The target is a NUDIX domain-containing protein from Bacillaceae, with the sequence: MIKVKALGLLFRELEMLVEAYYGKHSKGFGSYYRPLGGNIEVGEHSKETVVREFEEELGIDVNVNQYITCLENRFQIGEEWSHEMIQLYTVSFSEAKYYEKETYSFLEHDAVAKWISIKDVVDGNIHCYPNGLGTVLKRMTTQDK

The starting design is a 67-residue helical minibinder, with the sequence: NKEELRKEAVKEVLEKLKEFKKSGNYTKEEIGEEVYDIMEKVKGRLKKKDQVEINEELDKIVKEFLQ

Backbone model:
């Protein structure tokens, strides 16, 4: 089955907000990360998905600033294919106070979001999914001289 | 008790890395699986925030071992 998702890229200075994971992933074992978001529901615009997922997971309102692109990802874990279509948006917290935390506990399950270095993602020092995100981030940062 | 659990996990990982070094027969995936198994023993007694911090410390230890 092809999964359709929407993710919100949320920046603080040279950092971005991501969910932290630990385990097996397509490039090895250990810590890996993903921006927040989730599956697009039937009848829902992908912008609405991003807002809903931030509210459900963190209890925080976000503004959707810009549509970036759609990443198409095909990869194998073991012998199984995975196929994703991922709408990417930039988002910002609705109020400045929400940027002041270093970690964010999820409301509904035992998960944590935290800030990671954008440069570490671009340079490959940190495994951040989906594949192709590092290229997108690099293009965004090379526009600012 | 977070600090005790962190020290336990770090100590166990260091002991496993010594075993790998002696044998000379290991892969990155084998090391990752052992570290995962070590964390599974303690993670239920840790807040998720603390698990994330410890996992990142263990990642640094493994990276230093592999270079």
């Amino acid at each position: 089955m092809i999964k359709v998702k929407a993710l919100g890229l949320l920046f603080r200075e040279l950092e971005m907000l991501v969910e932290a994971y630990y385990g097996k992933h397509s490039k090895g074992f250990g810590s890996y990360y993903r921006p927040l978001g989730g599956n697009i529901e039937v009848g829902e615009h992908s912008k609405e998905t991003v807002v809903r997922e931030f509210e459900e997971e963190l209890g925080i309102d976000v503004n959707v600033n810009q549509y970036i692109t759609c990443l198409e990802n095909r990869f194998q874990i073991g012998e199984e294919w995975s196929h994703e279509m991922i709408q990417l948006y930039t988002v910002s917290f609705s109020e400045a106070k929400y940027y002041e935390k270093e970690t964010y506990s999820f409301l509904e399950h035992d998960a944590v979001a935290k800030w990671i270095s954008i440069k570490d993602v671009v340079d490959g020092n940190i495994h951040c999914y989906p594949n192709g995100l590092g290229t997108v981030l690099k293009r965004m940062t090379t526009q600012d001289k | 008790n977070k600090e005790e659990l962190r020290k336990e996990a770090v100590k166990e990982v260091l002991e496993k890395l010594k075993e790998f070094k002696k044998s000379g027969n290991y892969t990155k995936e084998e090391i990752g699986e052992e570290v995962y198994d070590i964390m599974e023993k303690v993670k239920g007694r840790l807040k998720k925030k603390d698990q994330v911090e410890i996992n990142e410390e263990l990642d640094k230890i493994v990276k230093e071992f592999l270079q």

The site lies mostly on the target's β-strands, with some neighboring loops. On binder helix 2, E29 and E33 rest against target F29, while Y36 lies across target Y22, G23 and F29. On binder helix 3, K48 packs against target D110, A111 and V112, V52 against target A20, and N55 against target Y22. Further along that helix, E56 forms a hydrogen bond with target Y33 and a salt bridge with target K114, and D59 hydrogen-bonds to the backbone and side chain of target S31.

All structures here are computed, so every effect on binding is a prediction rather than a measurement. Each mutant is compared with the parent sequence, meaning the best design up to that point.

## Mutant 1: E33→F

E33→F, on binder helix 2, is predicted to weaken binding. The glutamate rests against target F29, where a second aromatic ring might seem a natural partner. The mutant cannot be placed reliably on the target, however, so there is no evidence that the rings stack. E33 stays.

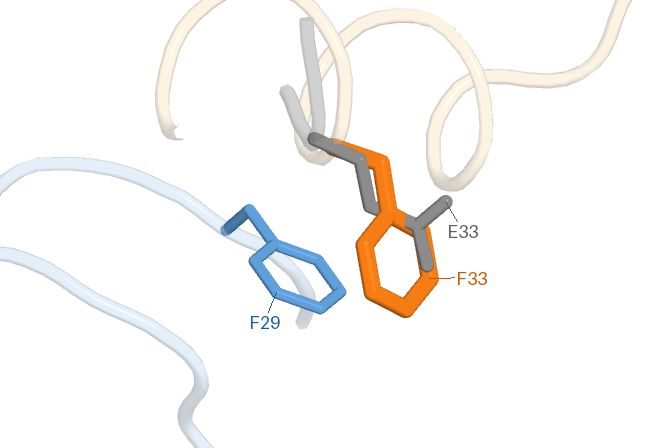
Binder E33→F beside target F29, with the old side chain in gray, the new one in orange and the target in blue. Throughout, dashed lines are the polar contacts of just the one model drawn; the text counts only contacts that most of the models share.

## Mutant 2: E56→I + K63→L

With E56→I + K63→L, both on helix 3, predicted affinity falls sharply. Isoleucine cannot reproduce the polar bonds from E56 to target Y33 and K114, whereas binder K63 only grazes target N125. Position 56 is the likelier cause, but the binding geometry is uncertain and this pair does not separate the two effects.

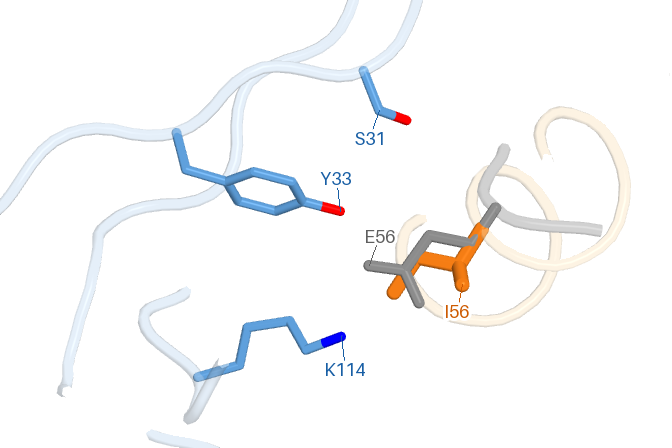
Binder E56→I with target S31, Y33 and K114.

## Mutant 3: E33→M + D59→E

The E33→M + D59→E mutant ranks lower than the parent sequence. Methionine removes a charge beside target F29, while glutamate lengthens the side chain that bonds to target S31 by one carbon. The extra reach may spoil those hydrogen bonds, but no dependable model of the complex emerges, and either substitution could be responsible.

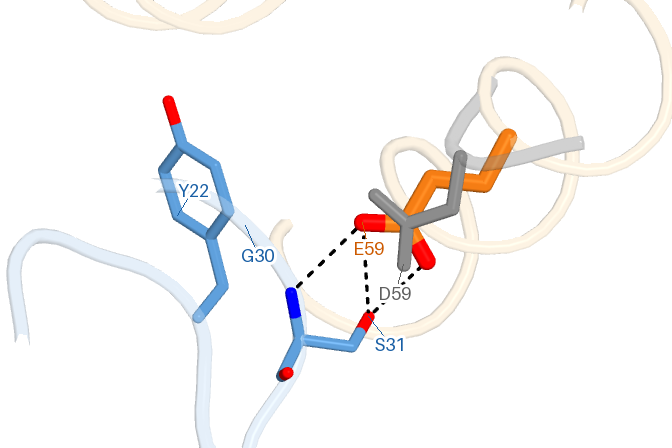
Binder D59→E with target Y22, G30 and S31.

## Mutant 4: D59→A

D59→A is expected to give a much weaker binder. Alanine has no carboxylate to accept hydrogen bonds from the backbone and hydroxyl of target S31, and the mutant has no well-defined position on the target. This suggests that the aspartate helps anchor helix 3.

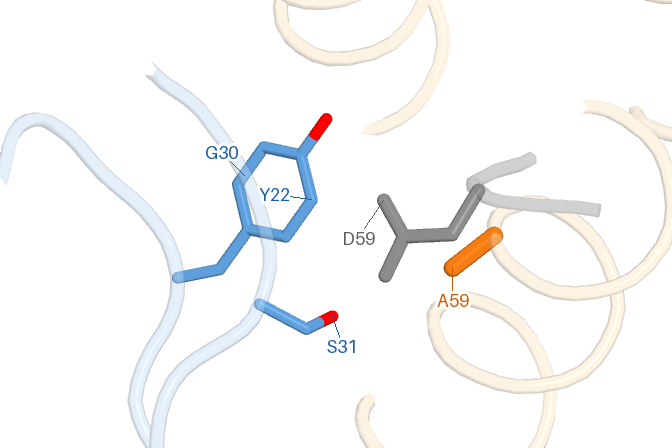
Binder D59→A with target Y22, G30 and S31.

## Mutant 5: K49→E

K49→E, on helix 3, is predicted to strengthen binding. The lysine only brushes target T103 and V112, whereas the glutamate hydrogen-bonds to T103 and packs against V112. A carboxylate is a good acceptor for a threonine hydroxyl, which plausibly explains the gain. This mutant becomes the parent sequence.

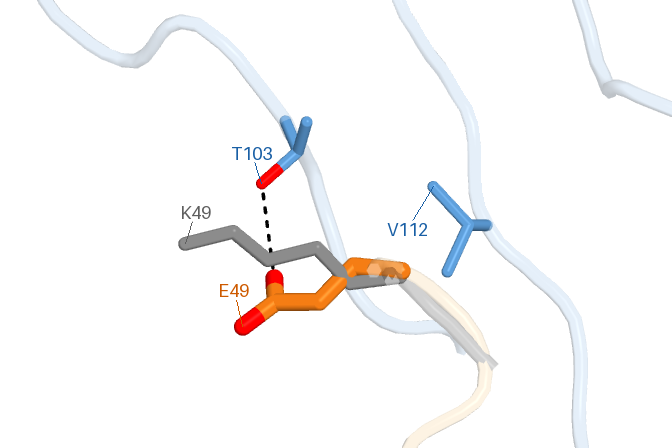
Binder K49→E with target T103 and V112.

## Mutant 6: V35→P

V35→P, on helix 2, ranks far lower. The valine makes only a glancing contact with target Y22, and the mutant's placement is unresolved, so the contacts do not explain the loss. Proline restricts the backbone, and this particular sequence may accommodate that poorly. The parent sequence is unchanged.

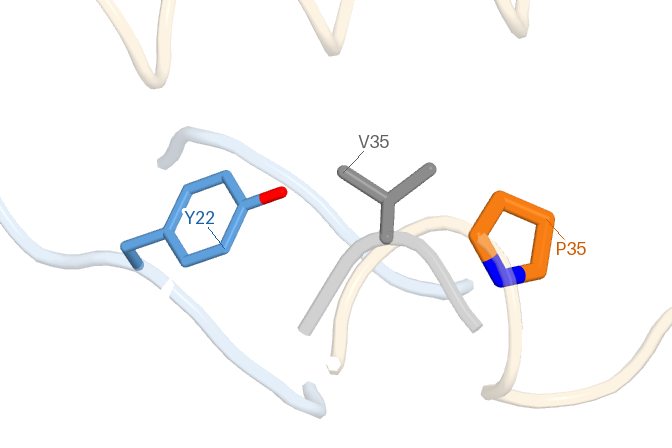
Binder V35→P near target Y22.

## Mutant 7: A9→V + D37→K

With A9→V + D37→K, predicted affinity rises. Neither position 9 on helix 1 nor position 37 on helix 2 makes a persistent target contact, before or after. The larger hydrophobic side chain or the reversed charge may act on the binder's own fold, but the interface offers no explanation and neither can be credited alone. Both join E49 in the parent sequence.

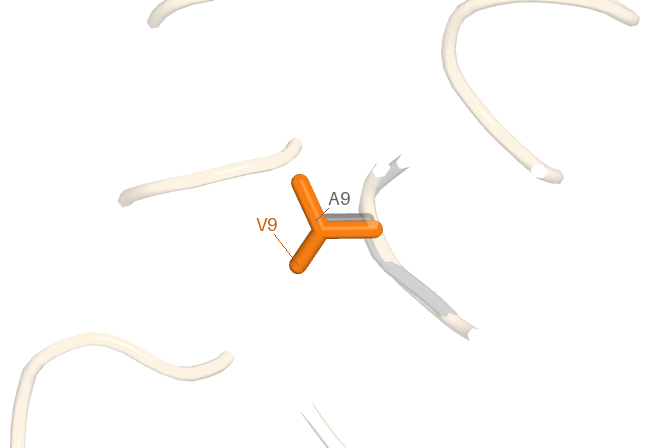
Binder A9→V, with no target residue near enough to be drawn.

## Mutant 8: E56→I

On its own, E56→I is predicted to weaken binding greatly. Isoleucine still packs against target K114, but the salt bridge is gone, as is the hydrogen bond to target Y33. Nearby, binder D59 loses its packing against target S31. Nonpolar contact seems a poor replacement for the glutamate's polar bonds, and E56 is retained.

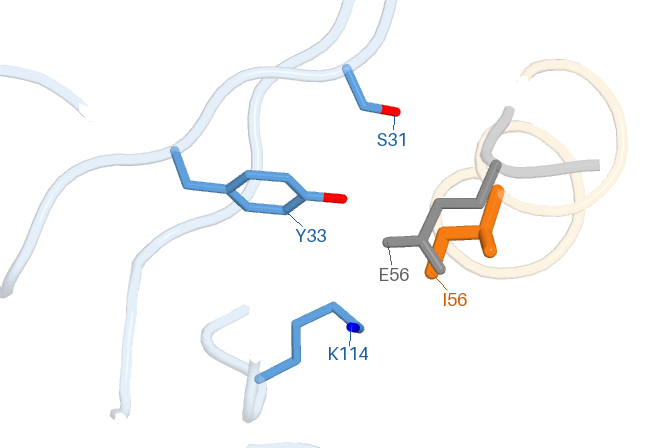
Binder E56→I among target S31, Y33 and K114.

## Mutant 9: N55→K

The N55→K mutant is expected to be a far weaker binder. In the parent sequence, this compact, neutral side chain on helix 3 lies against target Y22. A long, charged lysine may fit poorly there, although the modeled complex is too uncertain to show its contacts.

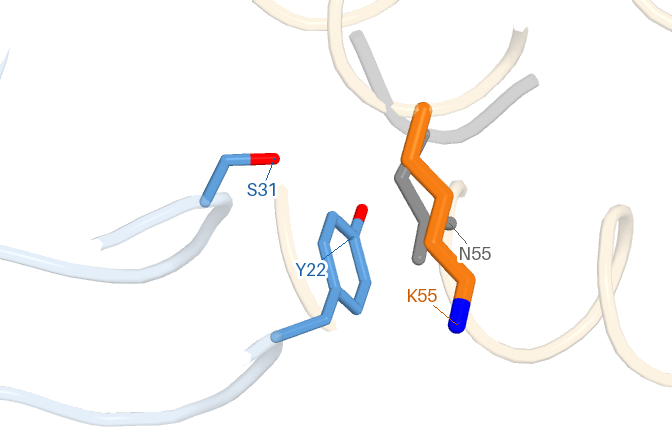
Binder N55→K with target Y22 and S31.

## Mutant 10: K48→M

K48→M, on helix 3, ranks lower. Methionine packs against the same target residues as lysine, namely D110, A111 and V112, so no lost contact accounts for the result. One possibility is that lysine's positive charge is useful near the acidic D110 even without a salt bridge.

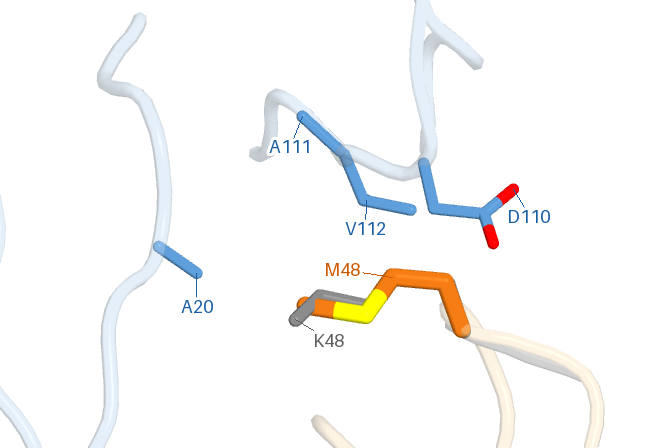
Binder K48→M with target A20, D110, A111 and V112.

## Mutant 11: Y36→M + V52→E

For Y36→M + V52→E, predicted affinity falls steeply. The first substitution removes the aromatic ring lying across target Y22, G23 and F29. The second puts a charge where valine meets the methyl group of target A20. Burying a carboxylate is generally costly, but the mutant has no trustworthy bound arrangement and the two effects cannot be separated.

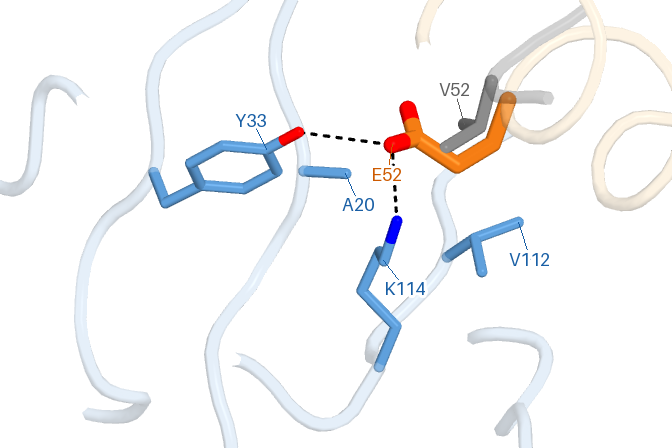
Binder V52→E with target A20, Y33, V112 and K114.

## Mutant 12: E29→Q + Y36→L

E29→Q + Y36→L leaves predicted affinity about the same. In the current parent sequence, E29 forms a salt bridge with target K24, which glutamine scarcely reaches. Leucine keeps the packing against target Y22 and F29 but misses G23, and binder E33 loses its contact with target F29. These lost contacts appear dispensable, unless the two substitutions offset each other. The parent sequence keeps E29 and Y36.

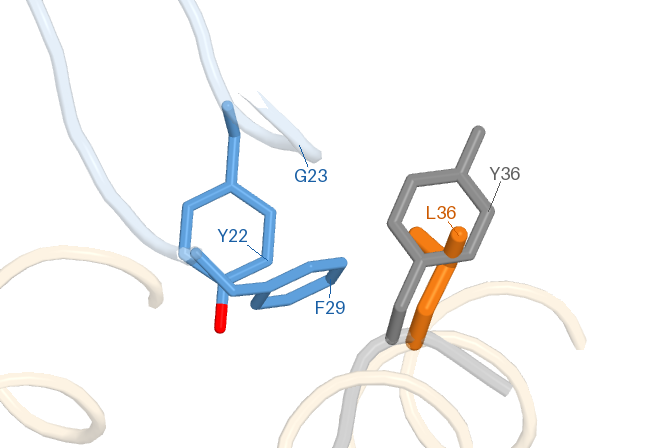
Binder Y36→L with target Y22, G23 and F29.

## Mutant 13: V35→P

V35→P, now made in a parent sequence carrying V9 and K37, is predicted to strengthen binding. Like valine, proline only skims target Y22, but binder M39, one helical turn away, gains packing against that ring. Proline may adjust helix 2 enough to bring the methionine into contact.

The same substitution ranks far lower in mutant 6, which lacks A9→V + D37→K, so its effect appears to depend on the surrounding sequence. P35 is carried forward.

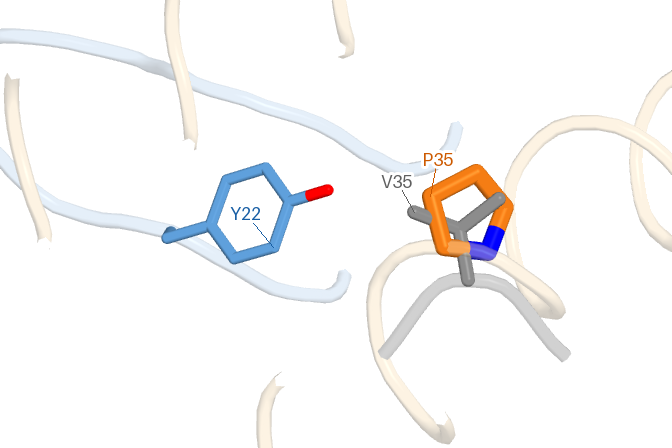
Binder V35→P beside target Y22.

## Mutant 14: N55→D

N55→D ranks far below the new parent sequence. Aspartate is nearly the same size as the asparagine that lies against target Y22, but it is negatively charged, and the mutant cannot be positioned with confidence. Together with the lysine result, this suggests that position 55 tolerates neither charge.

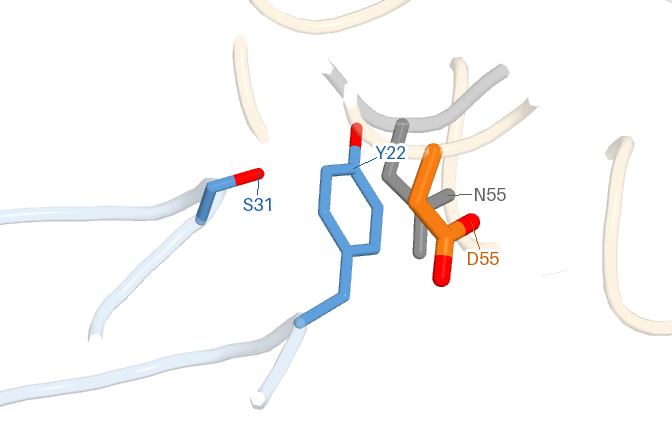
Binder N55→D with target Y22 and S31.

## Mutant 15: G32→L + P35→V

G32→L + P35→V, both on helix 2, is expected to give a much weaker binder. Binder G32 sits at the edge of contact with target F29, and the return to valine undoes the previous gain. The mutant has no reliable binding geometry. Since it differs from mutant 7 only at position 32, leucine probably contributes to the loss, perhaps by crowding target F29.

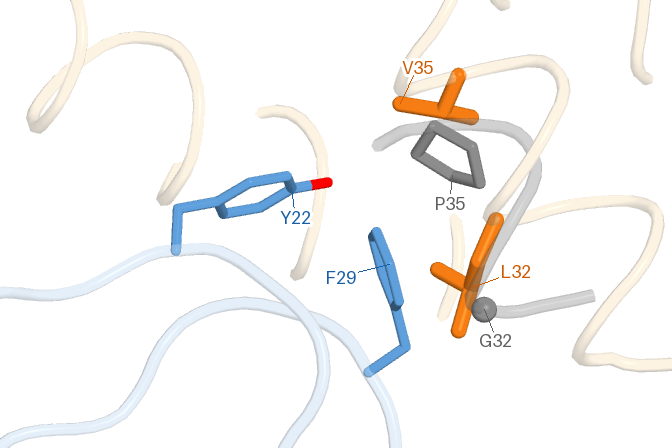
Binder G32→L + P35→V with target Y22 and F29.

## Mutant 16: D59→S

With D59→S, predicted affinity falls a long way. Serine still hydrogen-bonds to the backbone and side chain of target S31, but no longer packs against it. Helix 2 also loses packing, between binder E29 and target F29, binder Y36 and target G23, and binder M39 and target Y22. The shorter side chain may keep its bonds only by shifting the whole binder, so D59 stays.

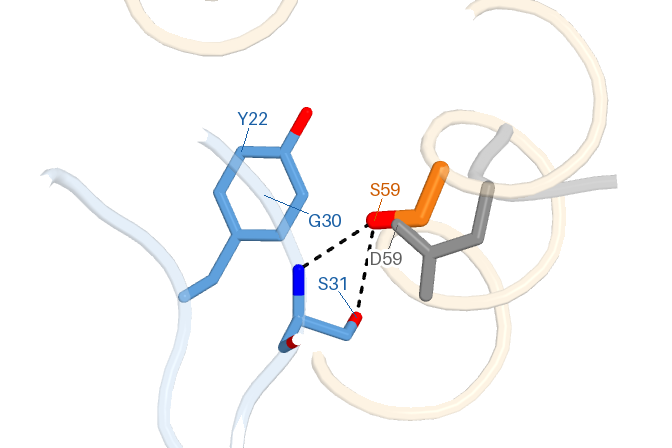
Binder D59→S with target Y22, G30 and S31.

## Mutant 17: E56→Y

E56→Y is predicted to weaken binding severely. Tyrosine can form hydrogen bonds, but it is bulky and neutral and cannot replace the salt bridge to target K114. Its contacts are unresolved, though the outcome agrees with the isoleucine mutants in pointing to a need for the carboxylate.

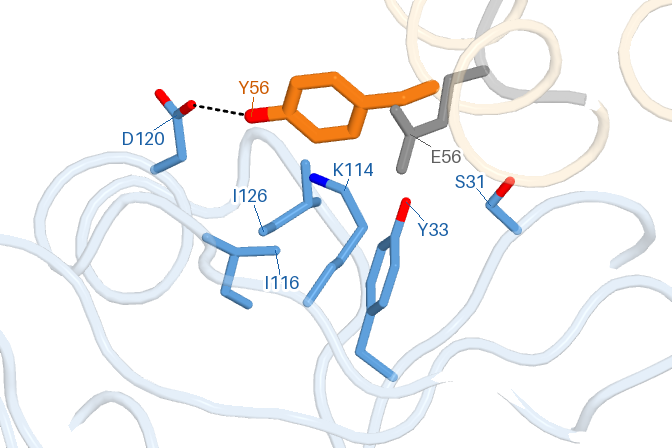
Binder E56→Y with target S31, Y33, K114, I116, D120 and I126.

## Mutant 18: K48→H

The K48→H mutant ranks lower. Histidine packs against target D110 and gains a hydrogen bond to it, but gives up lysine's contacts with target A111 and V112. The new bond apparently does not make up for the shorter reach and largely absent charge. K48 is retained.

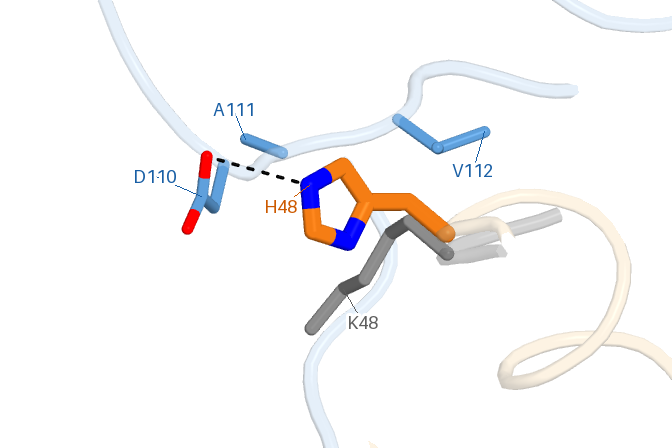
Binder K48→H with target D110, A111 and V112.

## The final design

The best design is mutant 13, which carries A9→V + V35→P + D37→K + K49→E. It ranks far higher than the starting design, and its interface is modeled with confidence.

Its sequence is: NKEELRKEVVKEVLEKLKEFKKSGNYTKEEIGEEPYKIMEKVKGRLKKEDQVEINEELDKIVKEFLQ

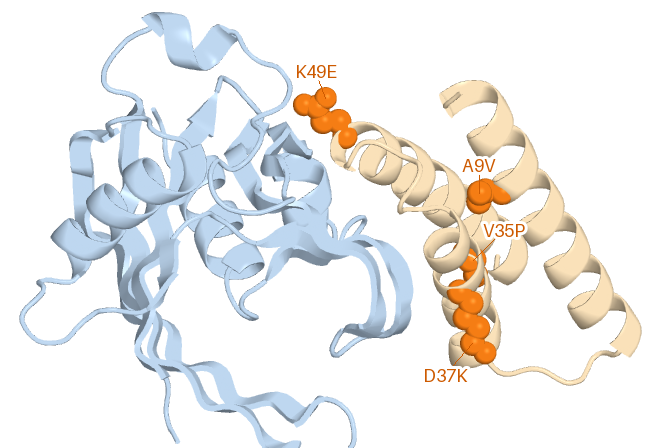
The final complex, with the target in pale blue, the binder in pale orange and the side chains that differ from the start as orange spheres.

## What this target wants from a binder

The predictions favor acidic side chains at three places on binder helix 3. E56 pairs with target K114 and Y33, D59 both bonds to and packs against target S31, and E49 hydrogen-bonds to target T103 and, in the final model, S105. Alongside them, the favored residues are a neutral N55 against target Y22 and a long, positive K48 across target D110, A111 and V112. A nonpolar V52 against target A20 probably helps too, although it is never changed alone.

On helix 2, the models favor hydrophobic cover for target Y22 and F29, supplied by binder Y36 and M39. Leucine at 36 is tolerated when paired with glutamine at 29. P35 is favored only in the sequence that also carries V9 and K37, so it should not be assumed to transfer to other designs.

The predictions argue against replacing the carboxylate at binder position 56 or 59, placing a charge at 55 and, less certainly, adding a charge at 52 or bulk at 32. Keeping or gaining a hydrogen bond appears insufficient at this site when the packing around it is lost.